Substitutions in a minibinder against a Lichtheimiaceae phosphatidylethanolamine-binding protein

The binder covers a surface of the phosphatidylethanolamine-binding protein from Lichtheimiaceae that runs from the N-terminal segment and its short helix, across exposed strands, to the adjoining loops. Leucine and phenylalanine side chains lie there beside several acidic ones. All structures and binding outcomes described here come from computational prediction, and none was measured.

Target sequence, possibly one domain of the protein: MPLLTSEMNIELALKKAHIIPKFIPENFSSTTLLEIKYANDQDVALGNELNLQDTINPPDIFFLPADESEFYTLMLIDPDAPSAQDNHYSPFRHWIVTDIPGSSSQINGNTSNQLSSYYKPSPPKGTGFHRYIFFLYKQKGGKLDINNTSIPESRAKFDFQQFAKDNQLTLVGVNFFKASS

Starting binder, 72 residues: MTIEELTEYFIGDEEAMDRFVSRFAPEEEAEQARALFRRYKRTGKAVDRRYLRLLLKHLLKIYYDAYMEENR

Predicted complex (target, then binder):
Amino acid sequence: MPLLTSEMNIELALKKAHIIPKFIPENFSSTTLLEIKYANDQDVALGNELNLQDTINPPDIFFLPADESEFYTLMLIDPDAPSAQDNHYSPFRHWIVTDIPGSSSQINGNTSNQLSSYYKPSPPKGTGFHRYIFFLYKQKGGKLDINNTSIPESRAKFDFQQFAKDNQLTLVGVNFFKASS
Amino acid sequence: MTIEELTEYFIGDEEAMDRFVSRFAPEEEAEQARALFRRYKRTGKAVDRRYLRLLLKHLLKIYYDAYMEENR
């Protein structure tokens, strides 16, 4: 018999990658599975290495919502820009999609409400592995108020945790991969 | 059988799927799998198949070694 539950499996991967506790609280419990498929059958699988050539275009993302009546926000963040040991451009904002209906839980490059368009992973040569972390949030109180929601034009130093707090987003799912050039 | 092949096998065989989730998965997730299977069986929609596949693949990633050991 395996010793792990689904929650423990995800938590251990996040701790091994040092995503818990730095970006996610230690008591986080995933309630939403997040399937992420890049080109050439390259699935994101809790910290596996992907080839950059397969990440040029947005992935096909599918999630199993706990509540189909809610709306969701997806973010893609690199905390290792330009490198893990010198991350002065971090957190780097690669993608933000808002107002994803739980009743239509698929996300791709054609999805509406892309607050920040997909910017392909582009780790500089010689900087080692970068973690590319997908955060899925549940929106509290329905759709975001786009008239009062703005983000800086620059993708660097994007405080995604403060953005989530300001918009009352609750983290429900996480997946991630690593890539280097 | 690989995890992918076993996932497809379970999607096609409700009794086999139910034996797997009943034996290895926590009750809440076992009930979720049964509900997704019933939904897919009722609707025949590709999206419902994909929900079921996602949950089953996830459970197999956790319990595959134990399942294969027990079912040699």

The binder meets this surface with its third and fourth helices. Each step alters the working design, meaning the best design so far, and is compared with it. Substitutions always refer to binder residues.

Step 1, Y51E, is predicted to diminish binding sharply. Y51, on the fourth helix, lies against target F62, L64 and P65 and hydrogen-bonds to target S105. With glutamate there, the binder cannot be placed reliably. A negative charge is probably unwelcome beside nonpolar side chains on an already acidic surface. Tyrosine stays.

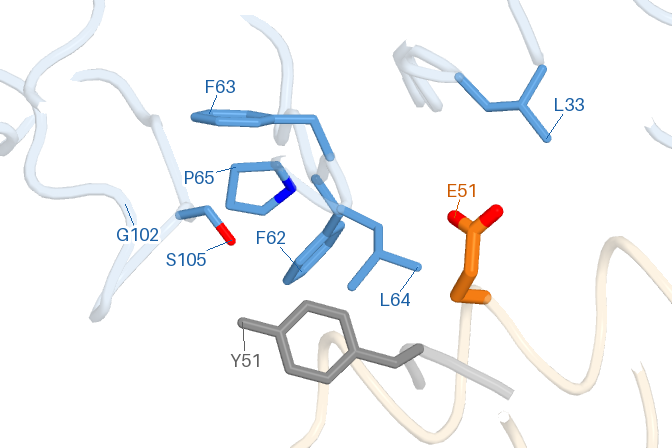
Y51E near target F62, L64, P65 and S105, with the old side chain in gray, the new one in orange and target residues in blue. Only one of the repeated predictions is pictured each time, with dashes for its possible hydrogen bonds; the text goes by what most predictions agree on, which may be fewer bonds.

Step 2, E29L, leaves predicted affinity about the same. E29, on the third helix, hydrogen-bonds to target S6, whereas leucine makes no lasting contact. Elsewhere, binder K57 loses its salt bridge to target D43 and binder I62 leaves target N9, while binder R53 moves away from the like charge of target K37. These changes may offset one another, or simply matter little. The substitution is not kept.

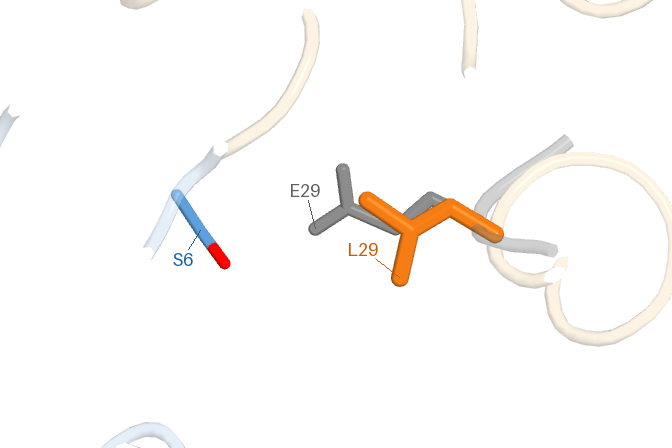
E29L beside target S6.

In step 3, L55E with K57M, predicted affinity falls steeply. On the fourth helix, L55 grazes target L33 and L64, and K57 pairs with target D43. The variant has no dependable binding mode. Since that salt bridge vanished in step 2 without a net cost, the charge placed beside the target leucines is the likelier cause, though neither substitution is tested alone. Both are discarded.

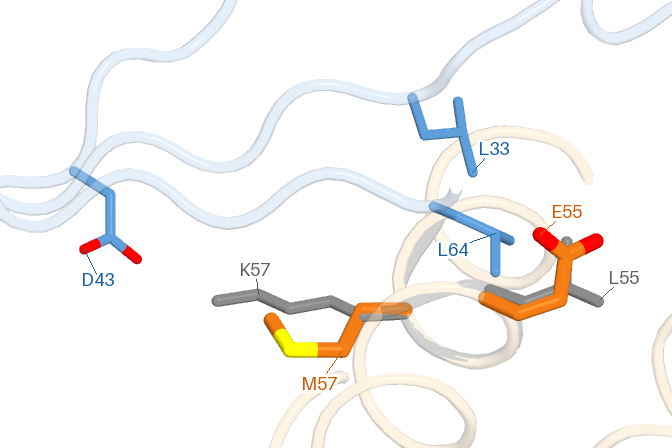
L55E and K57M, overlaid on the earlier pose, with target L33, D43 and L64.

The step 4 variant, Y51W with A66P, is predicted to bind far more weakly. No convincing complex forms. Tryptophan may fit poorly where tyrosine meets target F62, L64 and P65. A66 has no stable target contact, but it lies in the fourth helix, which proline could distort by removing a backbone hydrogen bond. Either could be responsible, and the pair is dropped.

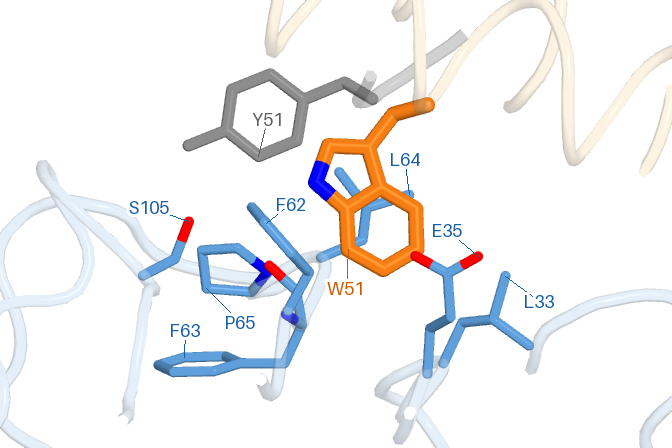
Y51W near target F62, L64, P65 and S105.

Step 5 combines L36P and R39L and is much inferior by the score. Both positions lie on the third helix, where L36 rests on target L64 and R39 forms a salt bridge with target E68. The model finds no trustworthy placement for the variant. Proline may disrupt the helix, and leucine cannot pair with a carboxylate, but the two effects cannot be separated. Neither substitution is retained.

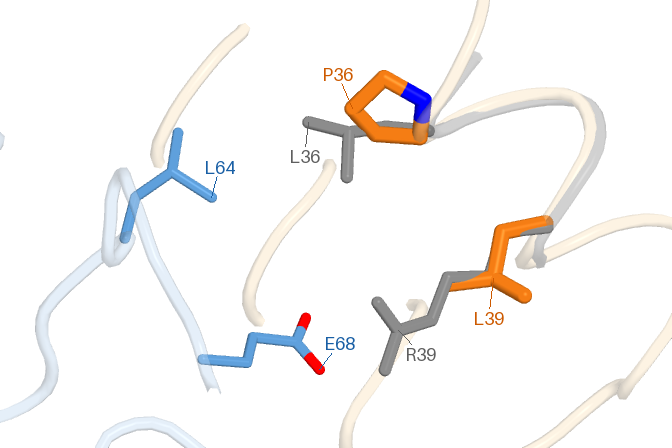
L36P and R39L, superposed on the earlier pose, with target L64 and E68.

With F24L and L54Y in step 6, the binder is predicted to bind much more weakly. F24, on the second helix, only brushes target P2, while L54, on the fourth, nestles among target L33, E35, F62 and F63. The variant's position on the target is uncertain. Tyrosine may be too large for the space leucine fills, although shrinking F24 could also disturb the binder's fold. The working design is unchanged.

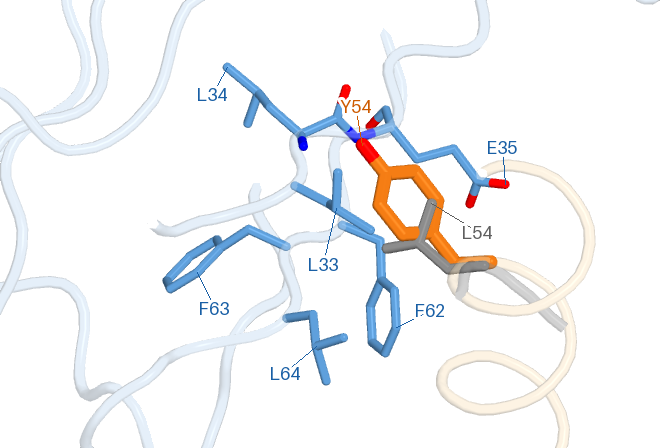
L54Y, laid over the earlier pose, with target L33, E35, F62 and F63.

Step 7, R50S, brings a large fall in predicted affinity. R50, on the fourth helix, forms salt bridges with target E35 and D60 and lies against target F62. Arginine suits this spot because its long stem can cover an aromatic ring while its charged tip reaches the acids. Serine has neither the length nor the charge, which plausibly explains why no reliable complex remains. Arginine stays.

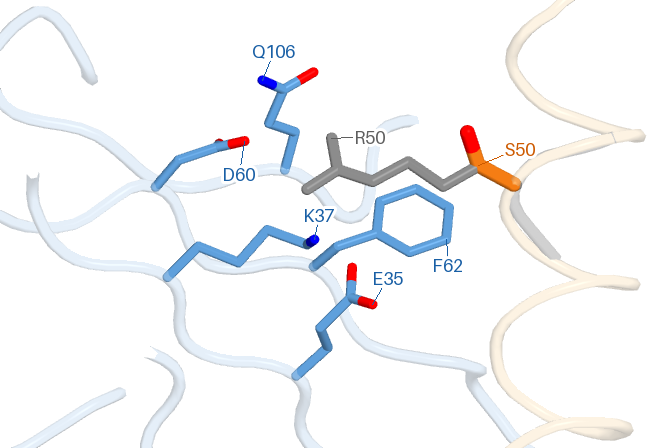
R50S, overlaid on the earlier pose, with target E35, D60 and F62.

Step 8, Y51Q with H58W, is about level with the working design by the score. Q51 still meets target F62 and L64 but gives up target P65 and S105. Further along the helix, W58 reproduces the histidine's hydrogen bond to target S6 and its packing on target S6, I10 and L33. Binder E28 gains contact with target M1, binder E29 shifts its hydrogen bond from target S6 to the backbone of target L4, and binder R53 loses its salt bridge to target E35. An aromatic ring at position 51 thus seems dispensable, at least alongside W58. The pair is not adopted.

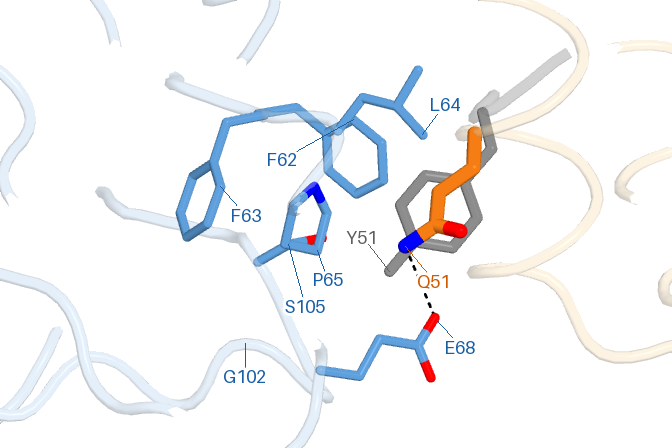
Y51Q near target F62, L64, P65 and S105.

Step 9, E29I with Q32R, is predicted to boost binding. I29 gives up the glutamate's hydrogen bond to target S6 and only skims that residue. One helical turn away, Q32 had slight contact with target L64, whereas R32 lies along it and hydrogen-bonds to the backbone of target P65. The contacts point toward the longer arginine, but the substitutions are not tested separately. Both enter the working design.

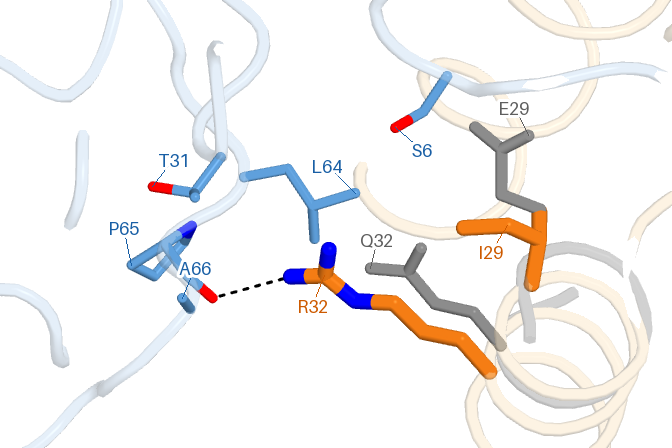
Q32R and E29I with target S6, L64 and P65.

In step 10, R50L is predicted to diminish binding greatly. Leucine could in principle cover target F62, but it cannot replace the salt bridges to target E35 and D60, and the variant does not settle into a credible pose. Together with R50S, this suggests that position 50 needs a long, positively charged side chain. R50 is retained.

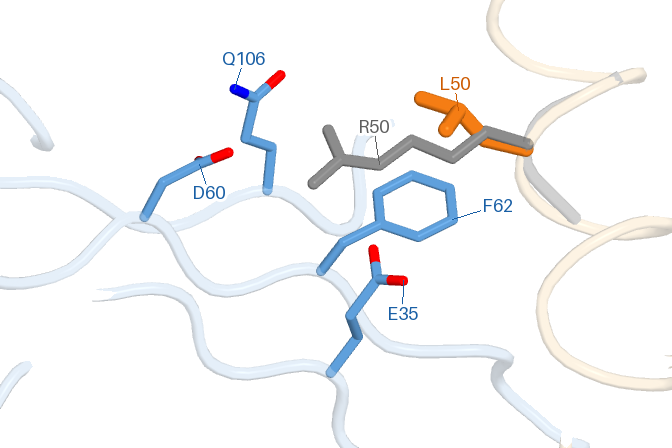
R50L, superposed on the earlier pose, with target E35, D60 and F62.

Predicted affinity falls in step 11, which pairs I29L with I62F. L29 sits more closely against target S6 than isoleucine does. On the fourth helix, however, I62 contacts target L4, S6 and N9, and F62 in the binder keeps only N9. Binder F24 also loses contact with target M1. The rigid ring may fit the target's N-terminal segment less well than isoleucine, though a cost from L29 is not excluded. Both substitutions are set aside.

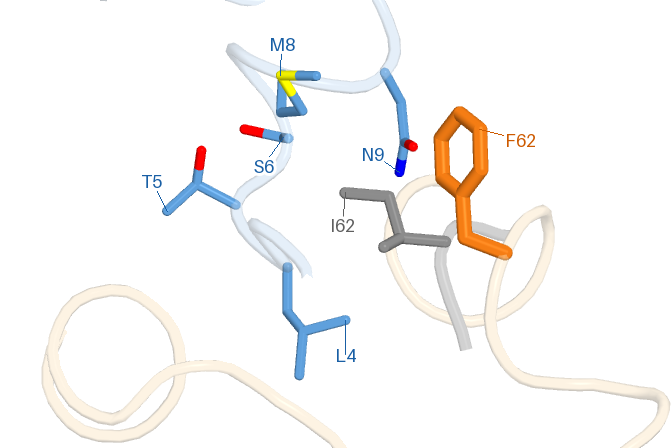
I62F near target L4, S6 and N9.

The step 12 variant, I29M, is predicted to bind more tightly. Isoleucine makes only glancing contact with target S6, and methionine has no persistent target contact, although binder Y51 now also packs against target S105. The local contacts do not explain the gain. Methionine generally suits a helix better than β-branched isoleucine, so the effect may be indirect. M29 joins the working design.

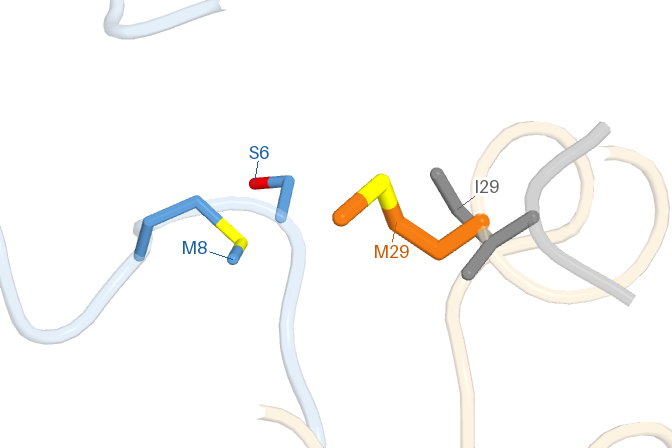
I29M near target S6 and M8.

Step 13, R39Y, is far inferior by the score. The substitution removes the positive charge that pairs with target E68, and no well-defined complex is obtained. Tyrosine can donate a hydrogen bond but cannot form a salt bridge. Because this change is made alone, it suggests that the pairing matters, and that its loss may have contributed in step 5. R39 is kept.

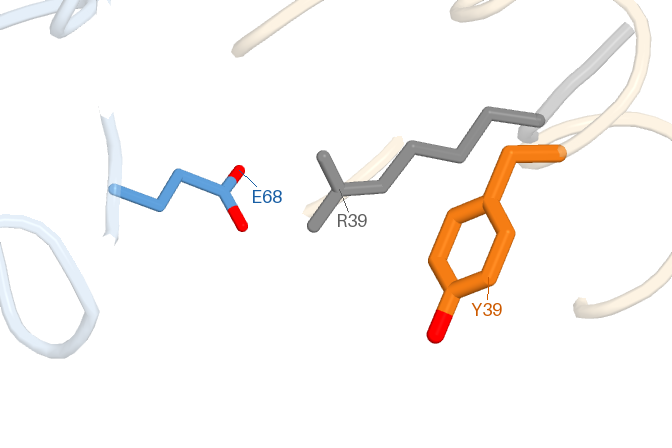
R39Y beside target E68.

Step 14 introduces L54V and A66N, and predicted affinity drops substantially. V54 still touches target L33 and F62 but no longer reaches target E35 or F63. N66 contacts target L4, where alanine just grazed target L3, and binder Y51 loses its packing on target S105. Valine probably underfills the site that leucine occupies, although asparagine, a weak helix former, may share the cost. Neither is carried forward.

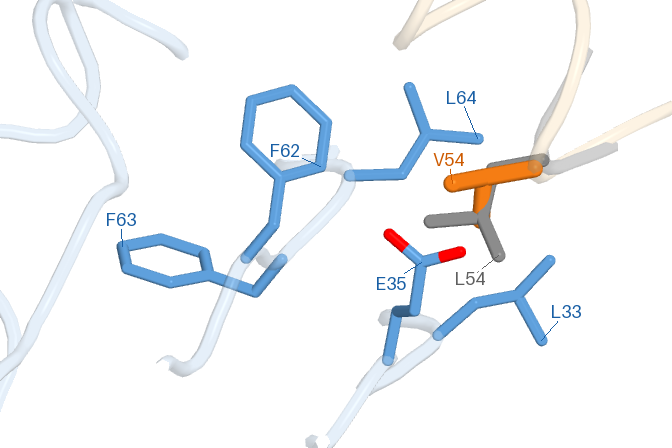
L54V among target L33, E35, F62 and F63.

Y51D with D65E, in step 15, is predicted to bind far more weakly. Y51 covers target F62, L64, P65 and S105, while D65, late in the fourth helix, hardly reaches target N9. The variant cannot be positioned with confidence. D65E is a conservative change at the margin, so the likelier cause is the acid at position 51, as with Y51E. The pair is rejected.

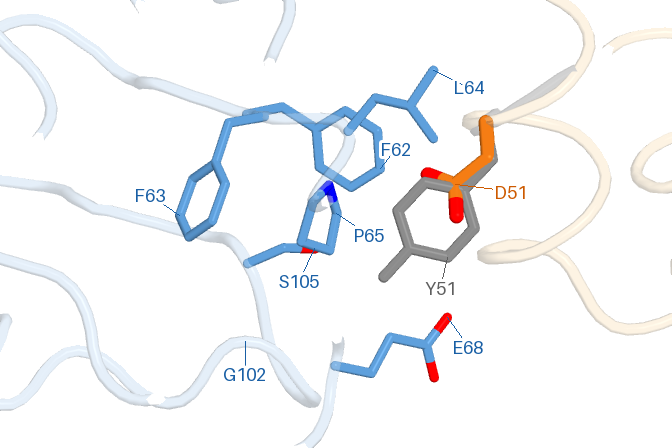
Y51D, laid over the earlier pose, with target F62, L64, P65 and E68.

Step 16, V47I with Y51R, is predicted to boost binding. On the fourth helix, I47 keeps valine's contact with target F62 and extends to target S104. R51 gives up the tyrosine's contacts with target P65 and S105 but still lies on target F62 and L64, adding a salt bridge to target E68 and a hydrogen bond to the backbone of target S103. The proximity of E68 may explain why acids fare badly here, glutamine is tolerated and arginine fits. The gain belongs to the pair, and both substitutions are kept.

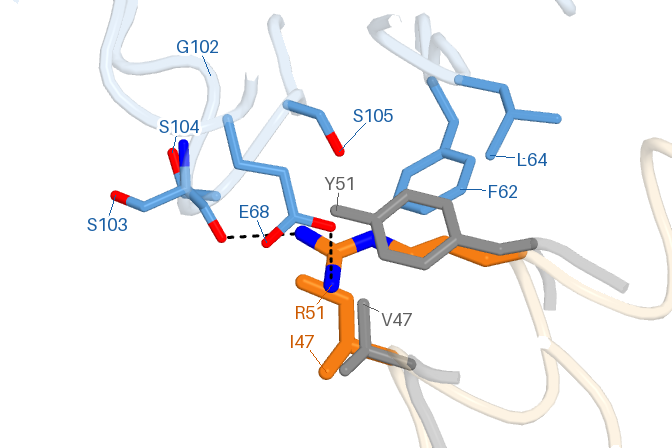
Y51R and V47I with target F62, L64, E68, S103 and S104.

The design from step 16 is the best overall. It differs from the start by E29M, Q32R, V47I and Y51R, is far superior by the score, and has a confidently predicted interface.

Final binder sequence: MTIEELTEYFIGDEEAMDRFVSRFAPEEMAERARALFRRYKRTGKAIDRRRLRLLLKHLLKIYYDAYMEENR

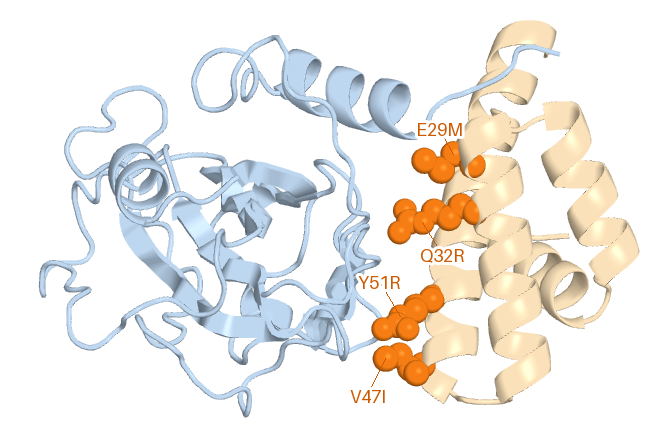
The final complex, with the target in pale blue, the binder in pale orange and side chains that differ from the start as orange spheres.

The predictions favor a binder that covers target L33, F62 and L64 with aliphatic side chains and reaches the surrounding acids with arginines. Binder L54 sits at the center, supported by L36, I47 and L55. R50 pairs with target E35 and D60, and R39 with target E68, and each single replacement tried at these two positions is very costly. Arginine also appears to suit positions 32 and 51, where it lies on target L64 and hydrogen-bonds to the backbone, although each arrived with another substitution. Toward the target's N-terminus, binder P26, H58 and I62 complete the interface, and methionine is preferred to isoleucine at position 29 despite making no steady contact.

The predictions argue against acids at position 51 and against uncharged replacements for R39 or R50. With less certainty, because the changes came in pairs, they also disfavor an acid at position 55, tyrosine or valine at 54, phenylalanine at 62, and proline within the helices that face the target.